# A minibinder for an Apolygus lucorum DUF3421 protein

Our target is a DUF3421 domain-containing protein from Apolygus lucorum.

Target sequence: MVTSPSTQIPNYPVLGGFDEQGRDLFVGRAFNNNNLLPCYVTSGSSCVFSDIGREGGNYTFEFLVGGVAFNNGPRYSWLRNHRGEIPPAAVCLGQTKDGDPLFVGRVAFENGLYIGKVIPNQGLYIGLKGTEMFFPDYELLVQ

Starting binder: MLDLKGFKIKDITFEELLELAEKNKSTLKSAYTDDDEIYYIFVRGKDVKILSPSGDVLYYRLNGKKLEEIR

Here is the predicted structure of the unmutated complex.
Amino acid sequence: MVTSPSTQIPNYPVLGGFDEQGRDLFVGRAFNNNNLLPCYVTSGSSCVFSDIGREGGNYTFEFLVGGVAFNNGPRYSWLRNHRGEIPPAAVCLGQTKDGDPLFVGRVAFENGLYIGKVIPNQGLYIGLKGTEMFFPDYELLVQ
Amino acid sequence: MLDLKGFKIKDITFEELLELAEKNKSTLKSAYTDDDEIYYIFVRGKDVKILSPSGDVLYYRLNGKKLEEIR
Repeated sequence: MVTSPSTQIPNYPVLGGFDEQGRDLFVGRAFNNNNLLPCYVTSGSSCVFSDIGREGGNYTFEFLVGGVAFNNGPRYSWLRNHRGEIPPAAVCLGQTKDGDPLFVGRVAFENGLYIGKVIPNQGLYIGLKGTEMFFPDYELLVQ
Repeated sequence: MLDLKGFKIKDITFEELLELAEKNKSTLKSAYTDDDEIYYIFVRGKDVKILSPSGDVLYYRLNGKKLEEIR
């Protein structure tokens, strides 16, 4: 993981999606209220997460690195997932304040593809449009 | 079927991309490979981004009746 300003993208980030304007969204993590939350890094701004019913963001965040060019072979992949099932290869990128692991998911919503936290035995939560949105079906990041 | 850099994306055609570009609005589509892996295809006007299952991005621009790679 690499901590960087919002205007500096590290080498080999993991691109997880696009917003409705076609801007790249990268996989990251950020602290919020002592939780380490998977989130999506907006171009040059912040890492956007959800927490307790709300969208939030943090200008201090870390990129997930280890992405590769398509012709150099993959380091990560995305698998269909349902209601927080956690296979052995699932990427644990975050942790609650109580020490519970958080995983990484993404979901297409309207015309964007957004990244957020997967809570084991629940599903995917993303921060979008000022709120926390829940999805029982989505893709899980694995390695 | 689109064949881009040797990858065969079975659930979308070039004609469908042209139709999306004519609408001149942002559209996100999902498509599957023969191995049931998912690609996302983002179209905005003549700009096309294709996100592979491994996280690689292919950047194209529609120019007349063809996709031209721009990155």

Every structure and binding effect we discuss is computed, and none is measured.

## An outlying loop and the strands facing D24 and N111

We begin with K to D at binder position 5, where the lysine sits in a loop with no lasting target contact. In this variant, the binder's predicted hold on the target is essentially unchanged. The aspartate makes no steady contact either, so the charge reversal probably happens too far away to matter. The starting design remains our running best.

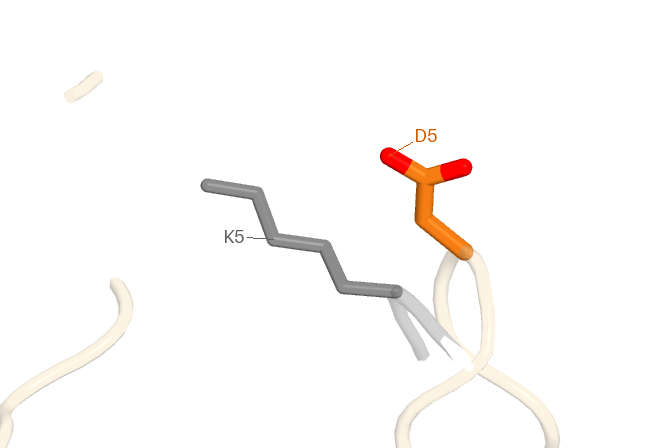
K to D at position 5, with the old binder laid onto the new pose and the old side chain gray, the new one orange and no target residue (blue in the close-ups) near enough to draw. Throughout, dashed lines are the polar contacts of just the one model drawn; the text goes by what most predictions agree on, which may be fewer bonds.

Now take K to L at position 49, on the binder's fifth strand. This lysine lies against the target's F18, hydrogen bonds to the backbone of G22 and forms a salt bridge with D24. With leucine, the modelled complex seems much more loosely bound. No reliable pose emerges, but we can infer a reason: leucine can mimic the greasy stem of lysine, but not its charged tip.

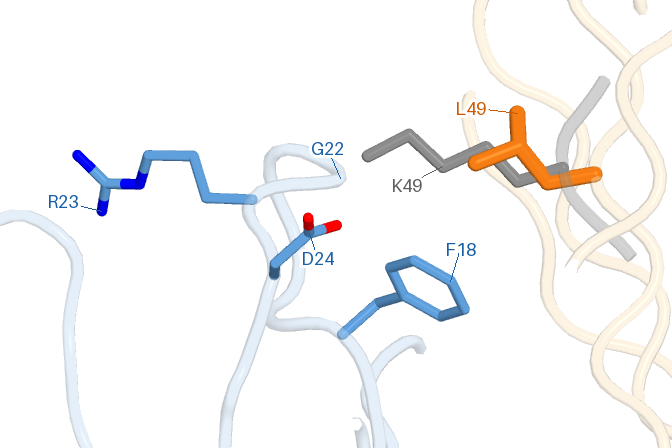
K to L at position 49, with target residues F18, G22, R23 and D24.

On the third strand we try T to Q at position 27, where threonine only grazes the target's N111. Against the running best, this mutation is predicted to leave binding about the same. Glutamine also just grazes N111, and a new contact between the binder's D56 and the target's V68 brings no evident benefit. We keep threonine.

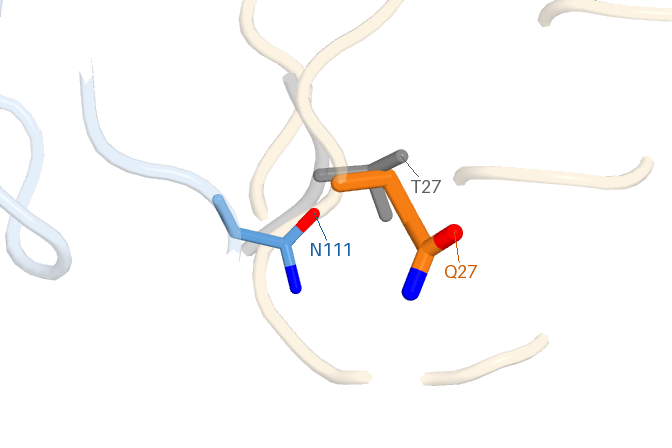
T to Q at position 27, with target residue N111.

Back at the lysine that meets the target's F18, G22 and D24, we try K to S at position 49. This design is predicted to bind less tightly than the running best, and its pose is uncertain. Serine is polar, but short and uncharged. Together with the leucine result, that suggests the site wants both reach and positive charge.

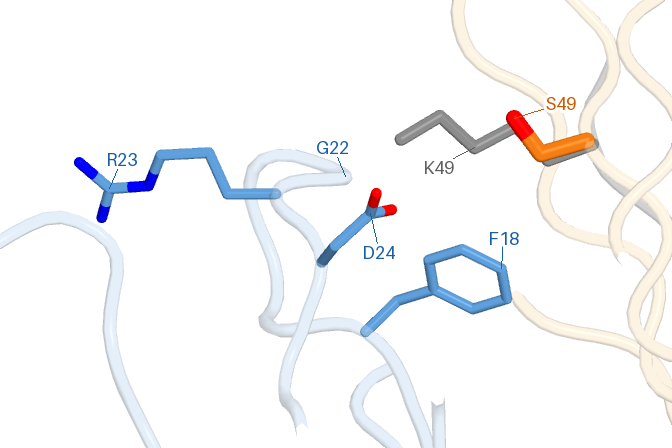
K to S at position 49, with target residues F18, G22, R23 and D24.

Consider L to F at position 28. This third-strand leucine nestles against the target's N111, G112 and L113, and its backbone hydrogen bonds to N111. Next to the running best, the variant is expected to bind worse. We have no dependable pose to inspect, though a rigid ring may simply fit poorly where leucine sits.

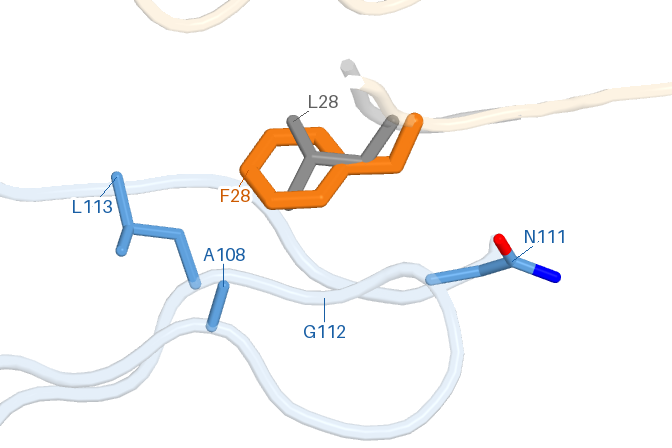
L to F at position 28, with target residues A108, N111, G112 and L113.

## Around E139 and the nonpolar patches

We move to the fourth strand for I to K at position 38, where isoleucine lightly brushes the target's E139. In the lysine variant, the binder's predicted hold is stronger, and this becomes the running best. Lysine also only brushes E139, and the binder's Y32 stops resting against the target's R80, so direct contacts don't explain the gain. A positive charge near the glutamate may help at a distance.

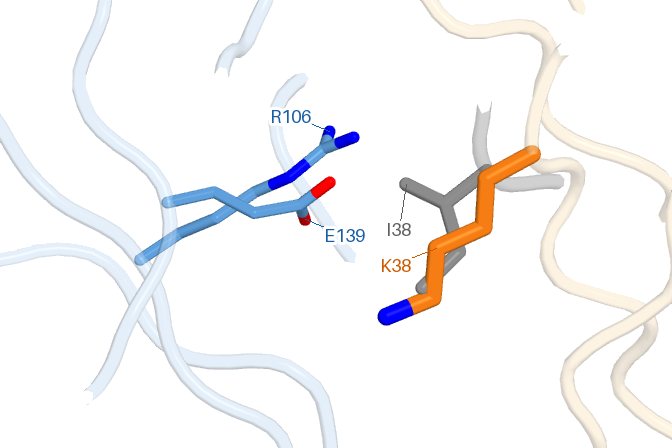
I to K at position 38, with target residues R106 and E139.

With K38 in place, we try L to V at position 28. The leucine now touches the target's A108 as well as N111, G112 and L113. With valine, the modelled complex seems far more loosely bound. Valine keeps N111 and G112 but loses A108, L113 and the backbone hydrogen bond to N111. Elsewhere, the binder's F42 leaves the target's Q21, and its Y59 loses a hydrogen bond to D24. Valine is probably too short to fill the site.

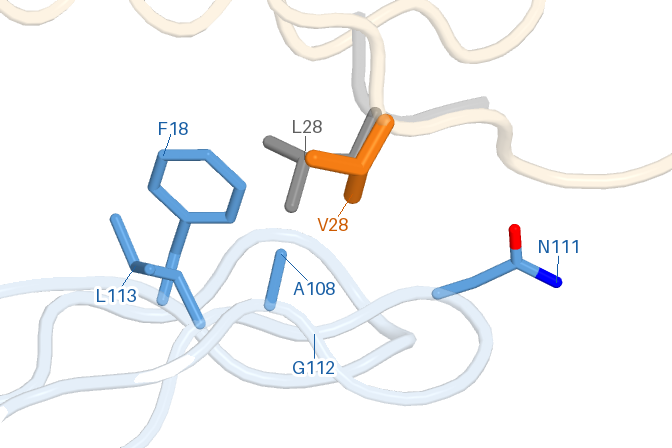
L to V at position 28, with target residues F18, A108, N111, G112 and L113.

Next comes L to Y at position 51, a fifth-strand leucine that rests on the target's L15 and F18. Against the running best, this mutation is predicted to make a much poorer binder, with no trustworthy pose. A plausible reading is that this nonpolar patch has little room for a large ring and little to offer a hydroxyl.

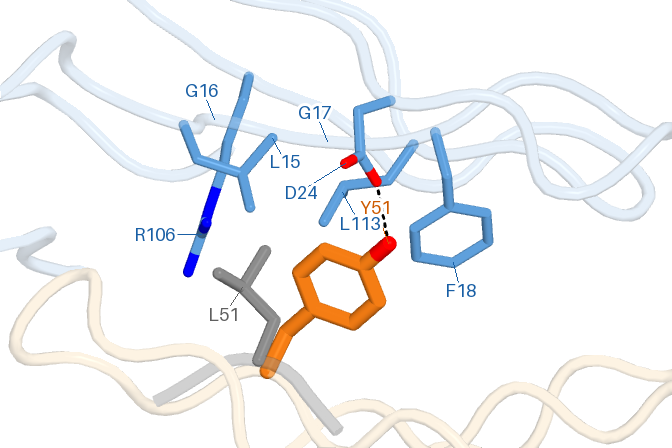
L to Y at position 51, with target residues L15, G16, G17, F18, D24, R106 and L113.

Then we have L to Y at position 28, replacing the leucine that lies against the target's A108, N111, G112 and L113. This design is predicted to bind far less tightly than the running best, and its placement is unresolved. Notice that a shorter side chain and both aromatic ones all fall short here. The site appears to select for leucine's shape.

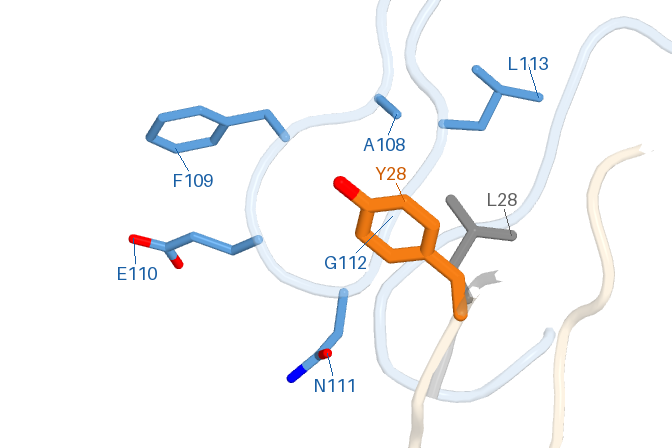
L to Y at position 28, with target residues A108 through L113.

In a binder loop we try P to Y at position 53, where proline skims the target's Y76, S77, W78 and R106. Next to the running best, the variant is expected to bind worse. Yet tyrosine lies against W78 and E139, hydrogen bonds to E139 and makes a backbone-to-backbone hydrogen bond with W78. The binder's K38 even gains a salt bridge with E139. These contacts don't account for the loss; perhaps proline's stiffness helps shape the loop.

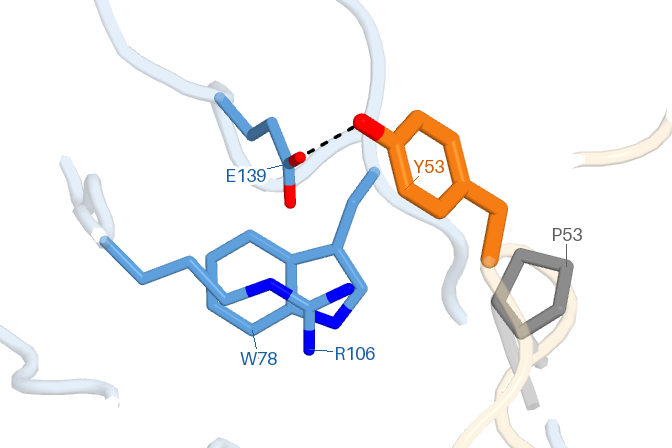
P to Y at position 53, with target residues W78, R106 and E139.

## Along the binder's fourth strand

Look now at F to R at position 42. The phenylalanine covers the target's F18, E20, Q21 and G22. In the arginine variant, the binder's predicted hold is stronger, so R42 joins K38 in the running best. Arginine gives up E20 and Q21, stays against F18 and G22, and adds a hydrogen bond to the G22 backbone.

Other contacts shift too. The binder's S26 trades its hydrogen bond to the E20 backbone for one to the G22 backbone, and settles against Q21. The binder's K49 loses its own bond to G22, and L28 loses touch with the target's A108. Arginine likely suits this spot because its stem can cover nonpolar surface while its tip donates hydrogen bonds, which phenylalanine cannot do.

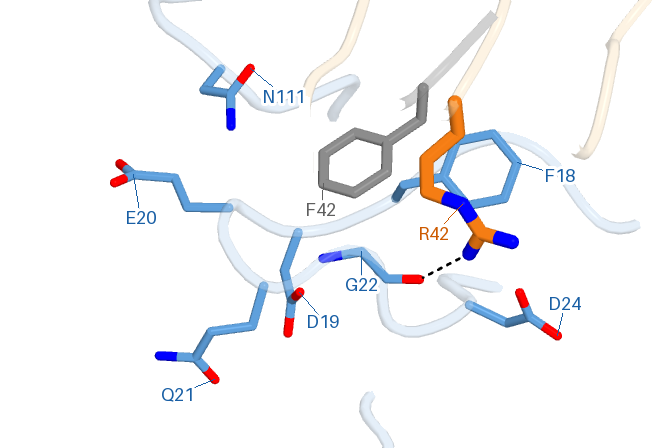
F to R at position 42, with target residues F18 through G22, D24 and N111.

We follow with D to M at position 36. This aspartate holds the target's R80 through a salt bridge and a backbone hydrogen bond. With methionine, the modelled complex seems much more loosely bound. Both interactions vanish, leaving only a glancing contact with R80. The likely cost is depriving that arginine of its negative partner.

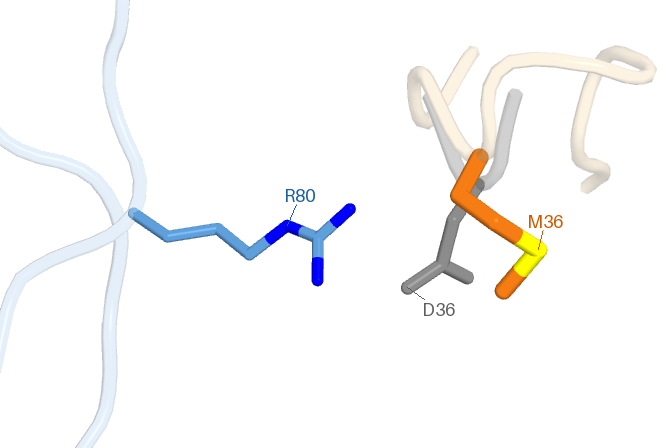
D to M at position 36, with target residue R80.

Our next design has Y to H at position 40. Tyrosine lies against the target's R106, L113 and E139, and hydrogen bonds to E139. Against the running best, this mutation is predicted to make a better binder, and we carry it forward. Histidine lets go of R106 but keeps the L113 and E139 contacts, including the hydrogen bond. The smaller ring may fit more comfortably, although the contacts alone don't establish why.

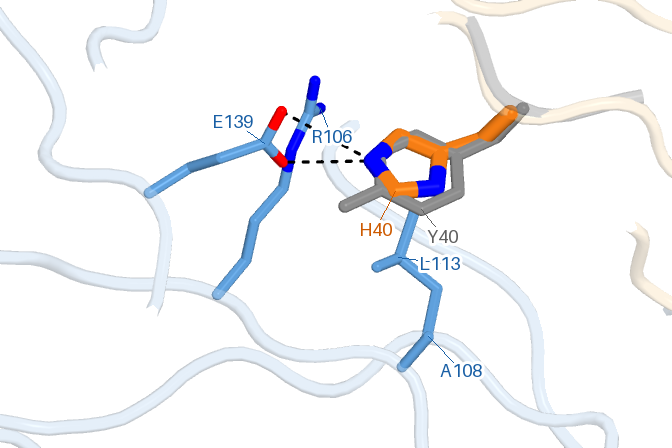
Y to H at position 40, with target residues R106, A108, L113 and E139.

## Beside S77 and R80

In the loop we try S to A at position 54, where serine sits at the fringe of the target's P74, Y76 and S77. This design is predicted to bind about as tightly as the running best. Alanine makes the same faint contacts, which suggests the hydroxyl contributes little. Serine stays.

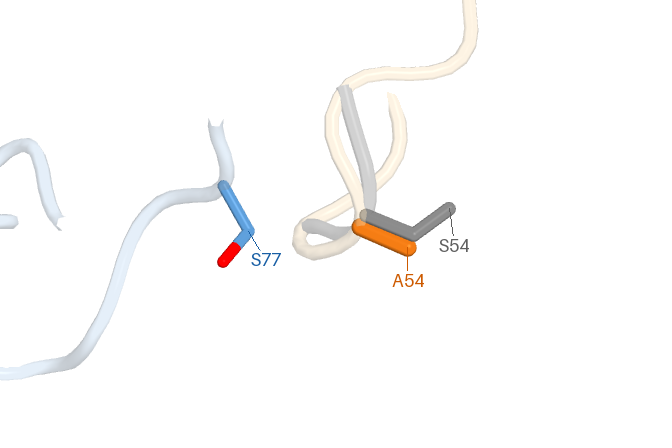
S to A at position 54, with target residue S77.

Now consider K to R at position 38, where lysine makes only slight contact with the target's R80 and E139. Next to the running best, the variant is expected to bind worse. Arginine forms a salt bridge with E139, but also brings its positive charge close to R80. That repulsion may outweigh the new bridge, while lysine seems to supply charge without the same crowding.

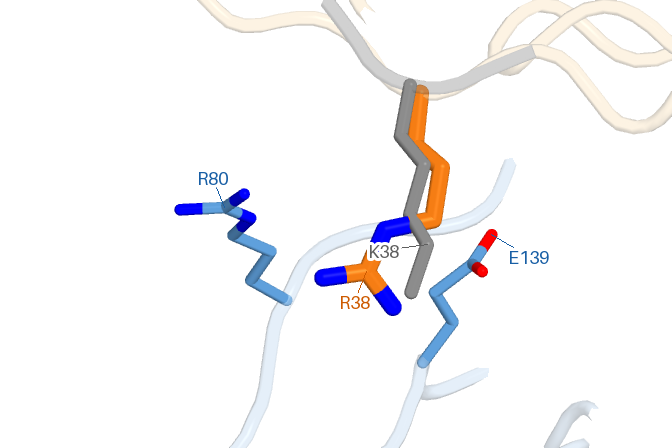
K to R at position 38, with target residues R80 and E139.

We also try S to E at position 54, replacing the serine that skirts the target's P74, Y76 and S77. In this variant, the binder's predicted hold is about unchanged. Glutamate just brushes Y76 and S77, so, like alanine, it probably engages too little to matter. The running best stands.

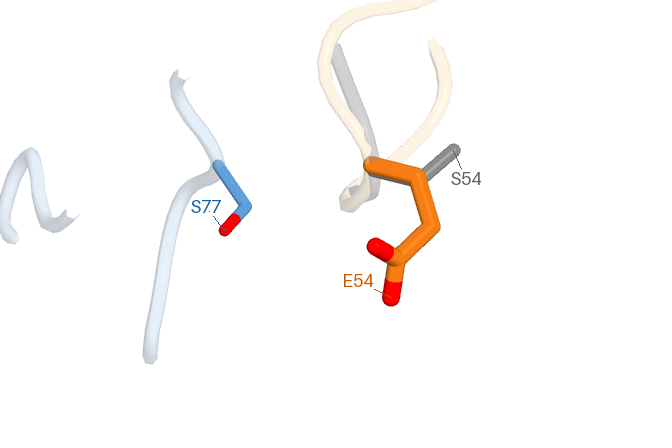
S to E at position 54, with target residue S77.

## What this target wants

The best design overall carries I to K at position 38, Y to H at position 40 and F to R at position 42, all on the fourth strand. It is predicted to bind far better than the start, and its interface is modelled with confidence.

Final binder: MLDLKGFKIKDITFEELLELAEKNKSTLKSAYTDDDEKYHIRVRGKDVKILSPSGDVLYYRLNGKKLEEIR

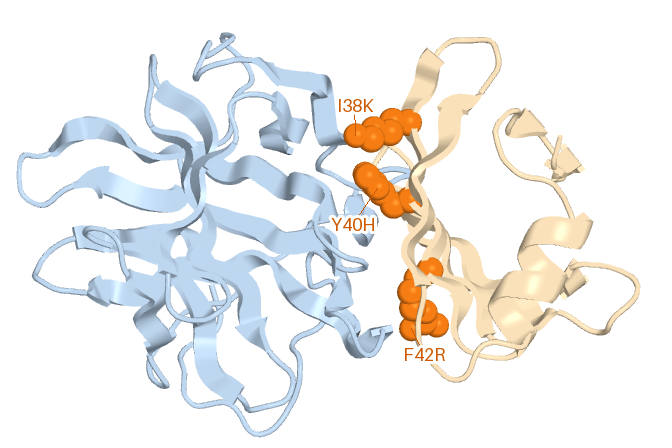
The whole final complex, with the target pale blue, the binder pale orange and the side chains that differ from the start as orange spheres.

The predictions favor leucine at binder position 28, against the target's A108, N111, G112 and L113, and at position 51, against L15 and F18. They favor a long, positive lysine at 49 for the target's D24, and a negative aspartate at 36 for R80. Along the fourth strand, they prefer lysine at 38 near E139, histidine at 40 to touch L113 and hydrogen bond to E139, and arginine at 42 to cover F18 and reach the G22 backbone. Proline is preferred to tyrosine at 53, where its backbone bonds to the target's W78 in the final model. Binder positions 5, 27 and 54 appear indifferent to the mutations tried.

The predictions argue against aromatic rings or valine at 28, tyrosine at 51, removing the charge at 36 or 49, and crowding the target's R80 with arginine at 38. Extra contacts alone do not secure a predicted gain here; shape and charge placement seem to matter more.